Substitutions in a minibinder against a ubiquitin Mut7-C domain-containing protein

A tryptophan on a helix marks the binding site of the target, a ubiquitin Mut7-C domain-containing protein from Hyphomicrobiales. The site combines such nonpolar side chains with charged loops, and the 74-residue minibinder covers it with a helix and several strands. All structures and outcomes here are computed from models of the two proteins together, and none is measured.

Target sequence, possibly a single domain of the protein: MLRVLTDFNARTQDDLCFILKYGGVDLNTRVDELGLSKGDKVILYPDEEDFEVIAILDKRYVDVLGELAWVGIPEWSTIVRK

Starting binder: GKYTLINNNPILLGDGRYAFLFPKVQPDGGPPRATAVIVSNPSEEEIERYLKEIKKSRKKARKQLRKFVDKLLQ

A model of the two together, with the target as the first chain:
């Protein structure tokens, strides 16, 4: 399962996590190059914190951006401390 | 390289547009959300100014995030 850095402090208005880059790759234009699709699970982890959570990939209209973007829907029940 | 772009902030929207994400604490105690300021072709000084303000907002948001996570893991 891929591990993706996200900023849990800067989530969408629908409480979703931004997933715009993975390993320097722009997911908004290259998600199929990584073999990822809607419904796939990834591990989300923050910078400078000690937890991680599993999230479901989706492409959603994000009001603050005014366009579609790849996001992660966090399954908070999966949260673990590292 | 410069460390001005961290944690997908700002988001590069294409066509020279930058979305600067400002974390905001929520009154219900849930994890923080973001508001955005979208700027076309910002100068280096504008980027630095926005990132400084984002860093200030992030301090408050991290406190709320840690409280939320602690509740989930209790």
């Amino acid at each position: 399962m891929l591990r993706v850095l996200t900023d849990f402090n800067a989530r969408t208005q629908d409480d979703l996590c931004f997933i715009l880059k993975y390993g320097g790759v722009d997911l908004n234009t290259r998600v199929d190059e990584l073999g990822l699709s809607k419904g796939d699970k990834v591990i989300l982890y923050p910078d400078e914190e000690d937890f991680e959570v599993i999230a479901i990939l989706d492409k959603r209209y994000v009001d603050v951006l005014g366009e579609l973007a790849w996001v992660g829907i966090p399954e908070w029940s999966t949260i673990v401390r590292k | 390289g410069k460390y001005t772009l961290i944690n997908n902030n700002p988001i590069l929207l294409g066509d020279g547009r930058y979305a600067f994400l400002f974390p905001k604490v929520q009154p219900d105690g849930g994890p923080p959300r973001a508001t955005a300021v979208i700027v076309s072709n910002p100068s280096e000084e504008e980027i630095e100014r926005y990132l400084k303000e984002i860093k200030k907002s992030r301090k408050k948001a991290r406190k709320q995030l840690r409280k939320f996570v602690d509740k989930l893991l209790q």

Each round makes one or more substitutions in the parent, the best design so far, and is judged against it.

In round 1, K2R/S57D is predicted to be helpful. Neither binder position, 2 in a loop or 57 in the helix, contacts the target consistently before or after. Binder Arg58 and Arg62 lose their contacts with target Asn9, so the contacts do not explain the gain. Both substitutions are carried forward.

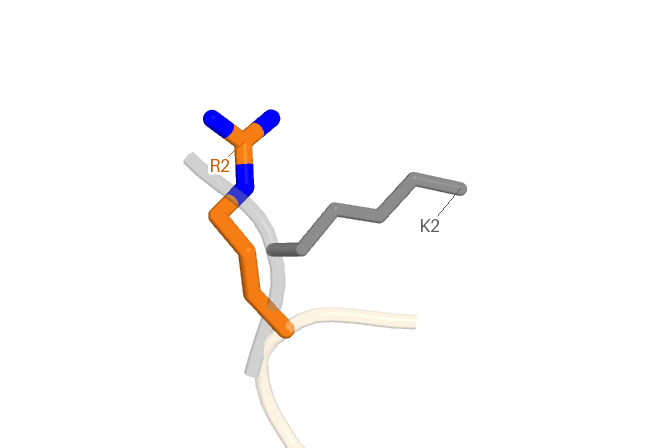
K2R, with the old binder laid onto the new pose, the old side chain gray and the new one orange; target residues, blue in close-ups, are too distant to be drawn. These views use one predicted model apiece and draw its polar contacts as dashes; the text goes by what most predictions agree on, which may be fewer bonds.

Round 2, F68E/V69A, is predicted to be harmless, though no improvement, and the parent stays. On the binder helix, position 68 trades contact with target Trp76 for a salt bridge to target Arg11. Binder Ala69 still reaches target Phe51 but loses the valine's contact with target Ile79. The new charge pair may offset the lost nonpolar contact.

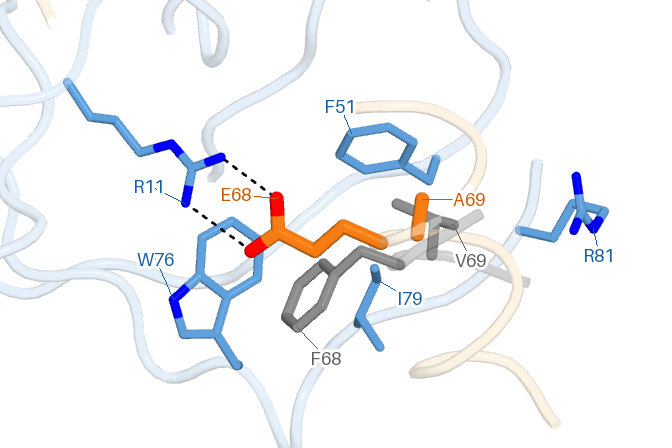
F68E/V69A with target Arg11, Phe51, Trp76, Ile79 and Arg81.

With L21K/L65K in round 3, the design is far less likely to bind, by the model. In the parent, strand residue Leu21 rests against target Phe18 and Val64, and helix residue Leu65 against target Phe8 and Phe51. The variant cannot be placed reliably on the target, plausibly because both nonpolar patches would have to bury a charge.

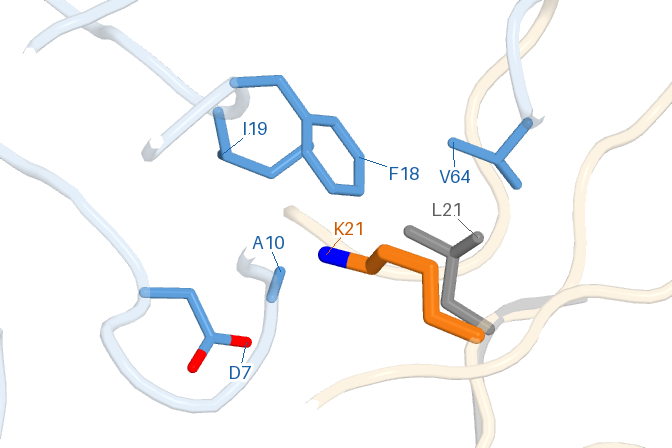
L21K with target Asp7, Ala10, Phe18, Ile19 and Val64.

Round 4 introduces L73Y, which is expected to give a weaker binder. Leu73 on the binder helix lies against target Ile79 and Arg81. Tyrosine keeps both, adds target Val80 and hydrogen bonds to the backbone of Val80 and Arg81. These added contacts do not account for the decline, and they show that a busier interface need not be a better one.

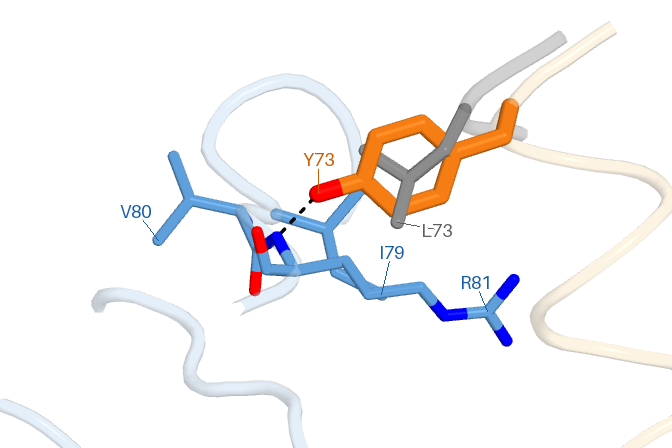
L73Y with target Ile79, Val80 and Arg81.

P23F, in round 5, leaves predicted binding about the same and is not kept. Pro23 on a binder strand touches target Asn9, and phenylalanine extends to target Ala10 as well. There seems to be room for a ring here, but little reward for it.

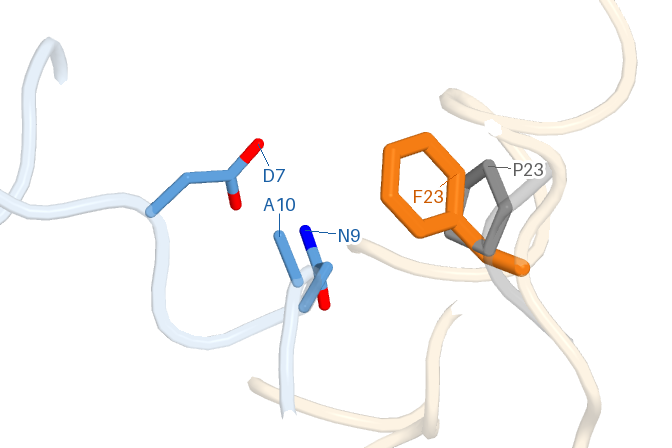
P23F with target Asp7, Asn9 and Ala10.

In round 6, F68L is predicted to be harmless, and the parent is unchanged. The leucine gives up the ring's contact with target Trp76 and only grazes target Arg11. Together with round 2, this suggests that the aromatic contact of binder Phe68 is dispensable.

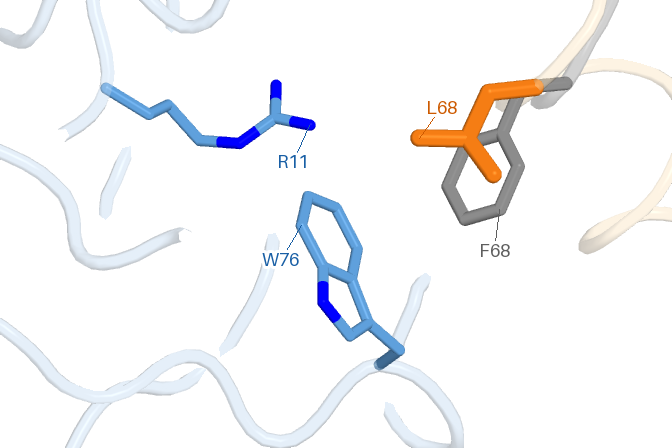
F68L with target Arg11 and Trp76.

Round 7 makes V69G, which is predicted to be very harmful. Binder Val69 sits against target Phe51 and Ile79, whereas glycine scarcely reaches either, and the binder settles differently. Since alanine is tolerated here alongside F68E, the likely cause is the complete loss of the side chain, glycine's tendency to destabilize a helix, or both.

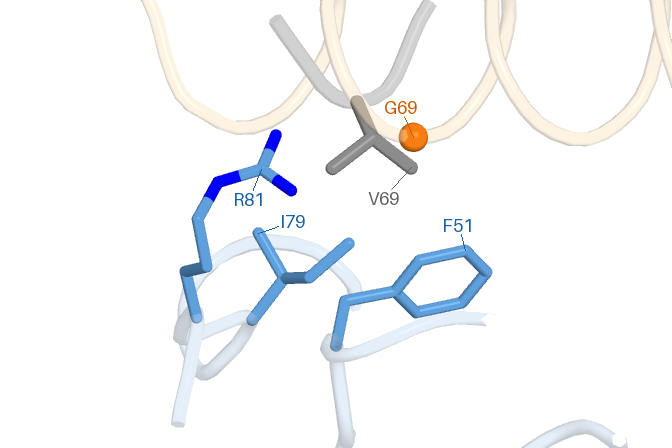
V69G with target Phe51, Ile79 and Arg81.

The N8E/K71E variant of round 8 is less likely to bind, by the model. Binder loop residue Asn8 touches target Ile19, while glutamate merely brushes target Lys21 and Gly23. Binder helix position 71 has no lasting contact in either form. The binder moves, and its Leu21 parts from target Phe18, but neither substitution can be blamed alone.

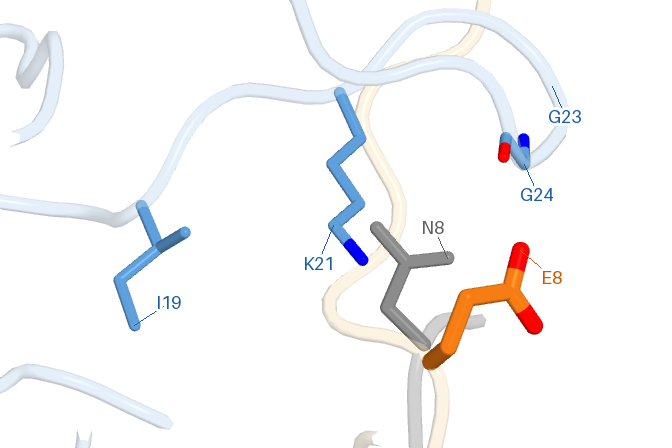
N8E with target Ile19, Lys21, Gly23 and Gly24.

Round 9 takes L65K alone, and a weaker binder is expected. The lysine keeps target Phe8, loses target Phe51, touches target Asn9 and forms a salt bridge with target Glu49, which binder Arg62 ceases to bridge. A nonpolar contact thus appears to be spent on merely swapping one salt bridge for another. The larger decline in round 3 suggests that L21K does damage of its own.

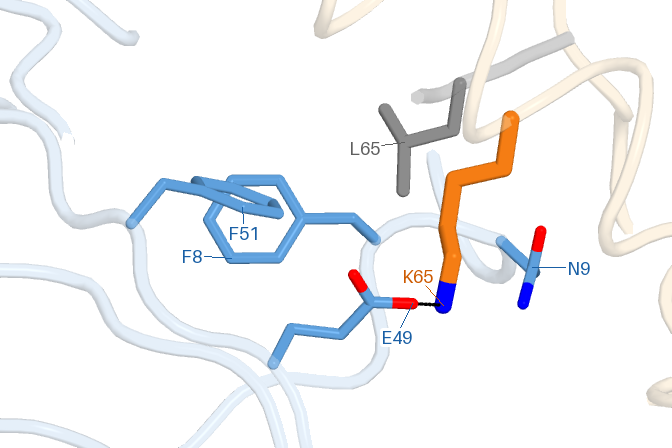
L65K with target Phe8, Asn9, Glu49 and Phe51.

In round 10, I11V/A36L is predicted to be harmful. Both positions lie on binder strands. Shortening Ile11 removes its contacts with target Phe18 and Leu65, while binder Leu36 meets only target Val64, as alanine does. The binder shifts, and its Leu21 also leaves target Phe18. Poorer coverage of that ring may be responsible, although crowding by the new leucine cannot be excluded.

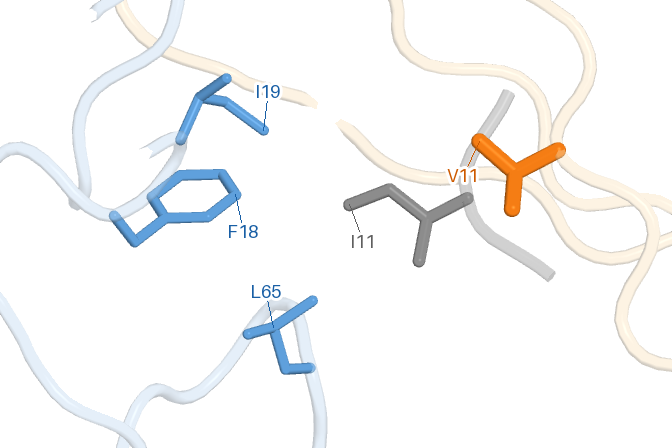
I11V with target Phe18, Ile19 and Leu65.

Round 11, L13D/L73R, is expected to give a much weaker binder. On a binder strand, Asp13 loses the leucine's contact with target Leu65. On the binder helix, Arg73 loses target Ile79 and brings a positive charge next to target Arg81. The binder is displaced, and both repulsion and lost nonpolar contact could contribute.

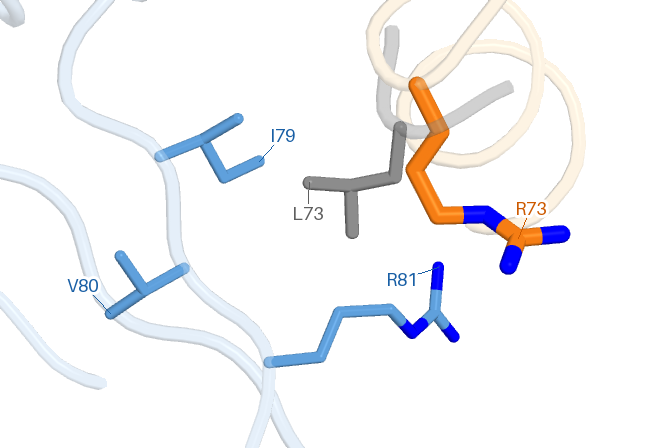
L73R with target Ile79, Val80 and Arg81.

With E48K in round 12, the design is more likely to bind, by the model, and becomes the parent. Binder helix position 48 makes no consistent target contact with either charge. The binder repositions, however, so that its Tyr3 hydrogen bonds to target Asp26 and its Leu5 meets target Lys21. The charge reversal might suit a target rich in acidic residues, but any such effect is indirect.

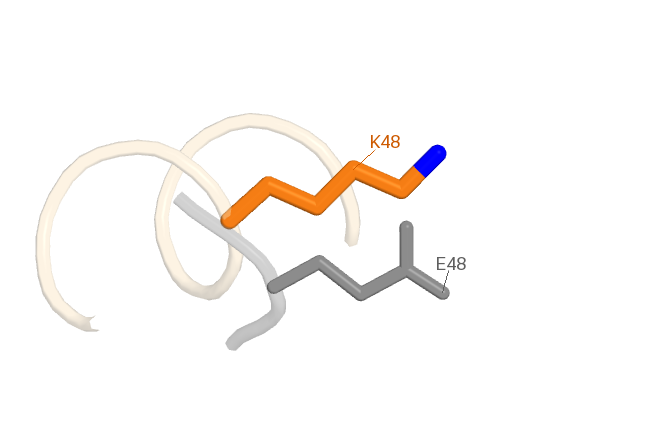
E48K, with no target residue near enough to be drawn.

T4R, in round 13, is predicted to be very harmful. Binder strand residue Thr4 has no stable partner, and arginine only skims target Leu5, Tyr45 and Asp47. In the altered pose, binder Arg17 gains a salt bridge to target Glu67, but binder Tyr3, Asn8 and Leu13 lose contacts with target Asp26, Ile19 and Leu65, respectively. The long side chain may disturb the seating of this region.

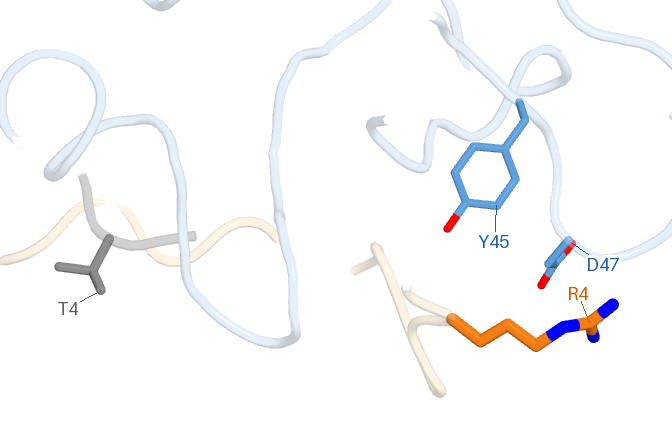
T4R with target Tyr45 and Asp47, the old binder laid onto the new pose.

Round 14 brings P10I, which is expected to give a stronger binder and is carried forward. Neither residue engages the target steadily from this strand position. Elsewhere, binder Tyr3 reaches target Glu67, binder Leu5 moves from target Lys21 to Asp26, and binder Asn8 hydrogen bonds to target Asp7. Proline lacks a backbone amide hydrogen and fits strands poorly, so replacing it may make the strand more regular.

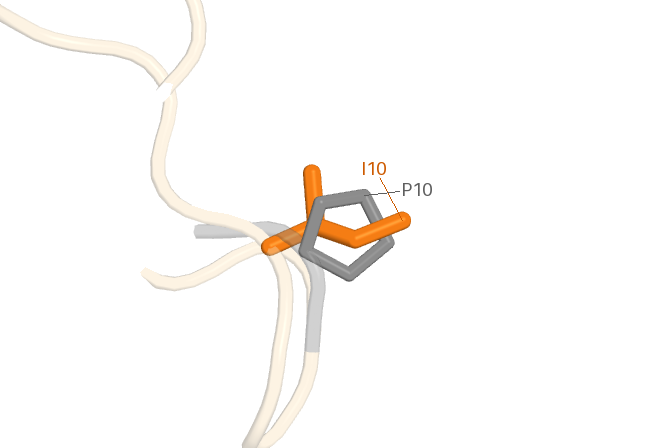
P10I, with no target residue near enough to be drawn.

In round 15, L21F/L73Y makes the design far less likely to bind, by the model. Binder Phe21 keeps target Phe18 and adds target Val64, while binder Tyr73 exchanges target Ile79 for Val80 and stays against target Arg81. L73Y alone costs less on an earlier parent, which hints that the larger residue at binder position 21 also fits badly.

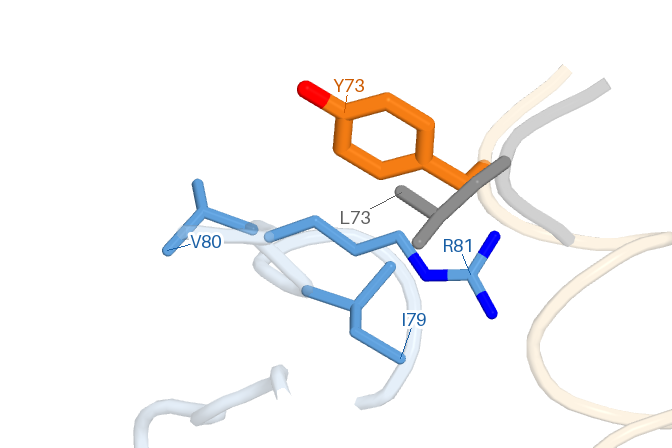
L73Y with target Ile79, Val80 and Arg81.

Round 16, R66Q, is predicted to be harmless and is not kept. Arg66 on the binder helix forms a salt bridge with target Glu49, and glutamine loses the contact altogether. The bridge may be redundant because binder Arg62 also pairs with this acidic loop.

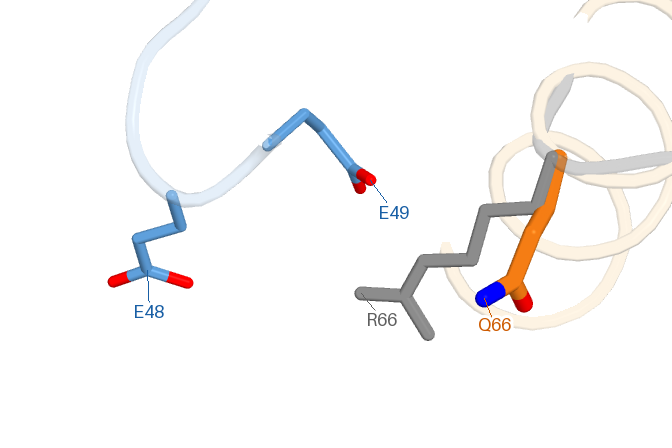
R66Q with target Glu48 and Glu49.

After I10L in round 17, the design is about as likely to bind, by the model, and the parent retains Ile10. Leucine likewise has no steady partner on the target. This fits the idea that the gain in round 14 comes from removing proline rather than from isoleucine in particular.

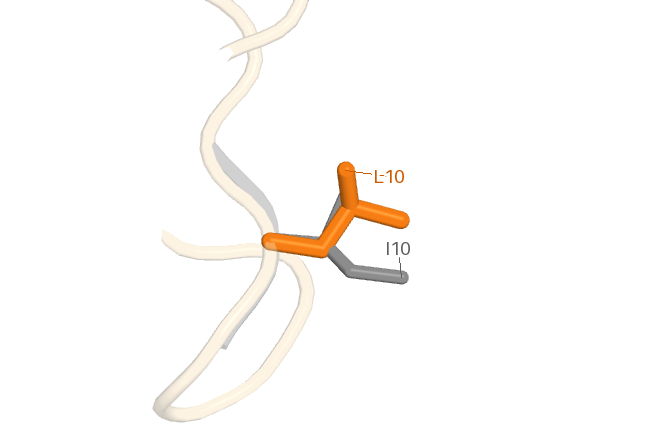
I10L, with no target residue near enough to be drawn.

In round 18, L13F is predicted to be harmful. The ring meets target Leu65 just as the leucine does, but binder Tyr3 loses its hydrogen bonds to target Asp26 and Asn28. Since that tyrosine also lies against target Leu65, the extra bulk may nudge it aside.

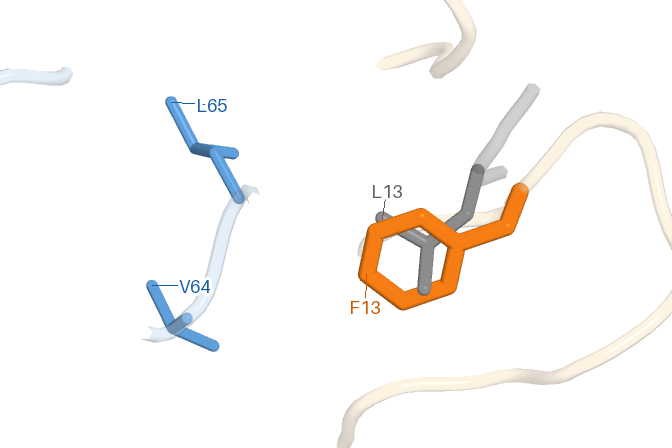
L13F with target Val64 and Leu65.

The best design overall is that of round 14, carrying K2R/P10I/E48K/S57D. It is expected to be a much stronger binder than the starting design, and its interface is modelled with confidence.

Final binder: GRYTLINNNIILLGDGRYAFLFPKVQPDGGPPRATAVIVSNPSEEEIKRYLKEIKKDRKKARKQLRKFVDKLLQ

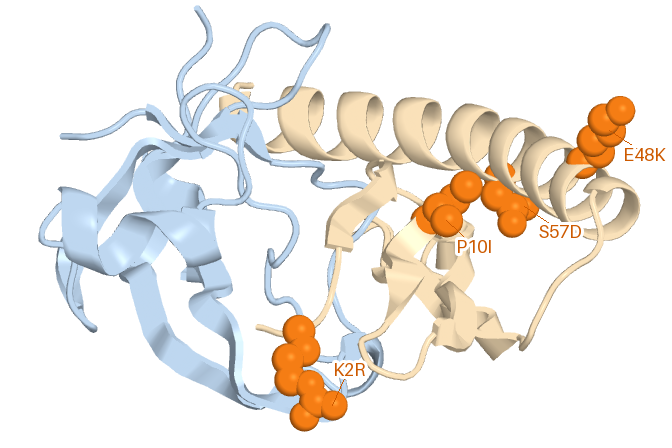
The final complex, with the target pale blue, the binder pale orange and the side chains that differ from the start as orange spheres.

Against this target, the predictions favor medium-sized aliphatic side chains on two nonpolar patches. From the binder strands, Ile11 and Leu21 cover target Phe18, and Ile11 and Leu13 cover target Leu65. From the binder helix, Leu65, Val69 and Leu73 cover the patch formed by target Phe8, Phe51 and Ile79. Around these, the best design has hydrogen bonds from its Tyr3 to target Asp26 and Asn28, backbone pairing of its Ala34 with target Arg11, and salt bridges from its Arg58, Arg62 and Asp70, although none of these residues is tested by substitution. Binder positions 23, 66 and 68 tolerate the changes tried.

The predicted gains all come from positions without steady target contact: Arg2 with Asp57, lysine at 48, and isoleucine or leucine in place of proline at 10. The predictions disfavor lysine at binder position 65, glycine at 69, arginine at 4, and aromatic rings at 13 or 73, even where contacts are added. On the evidence of paired substitutions only, they also disfavor charge at 8, 13, 21 or 73, a ring at 21, and a shorter side chain at 11 combined with a longer one at 36.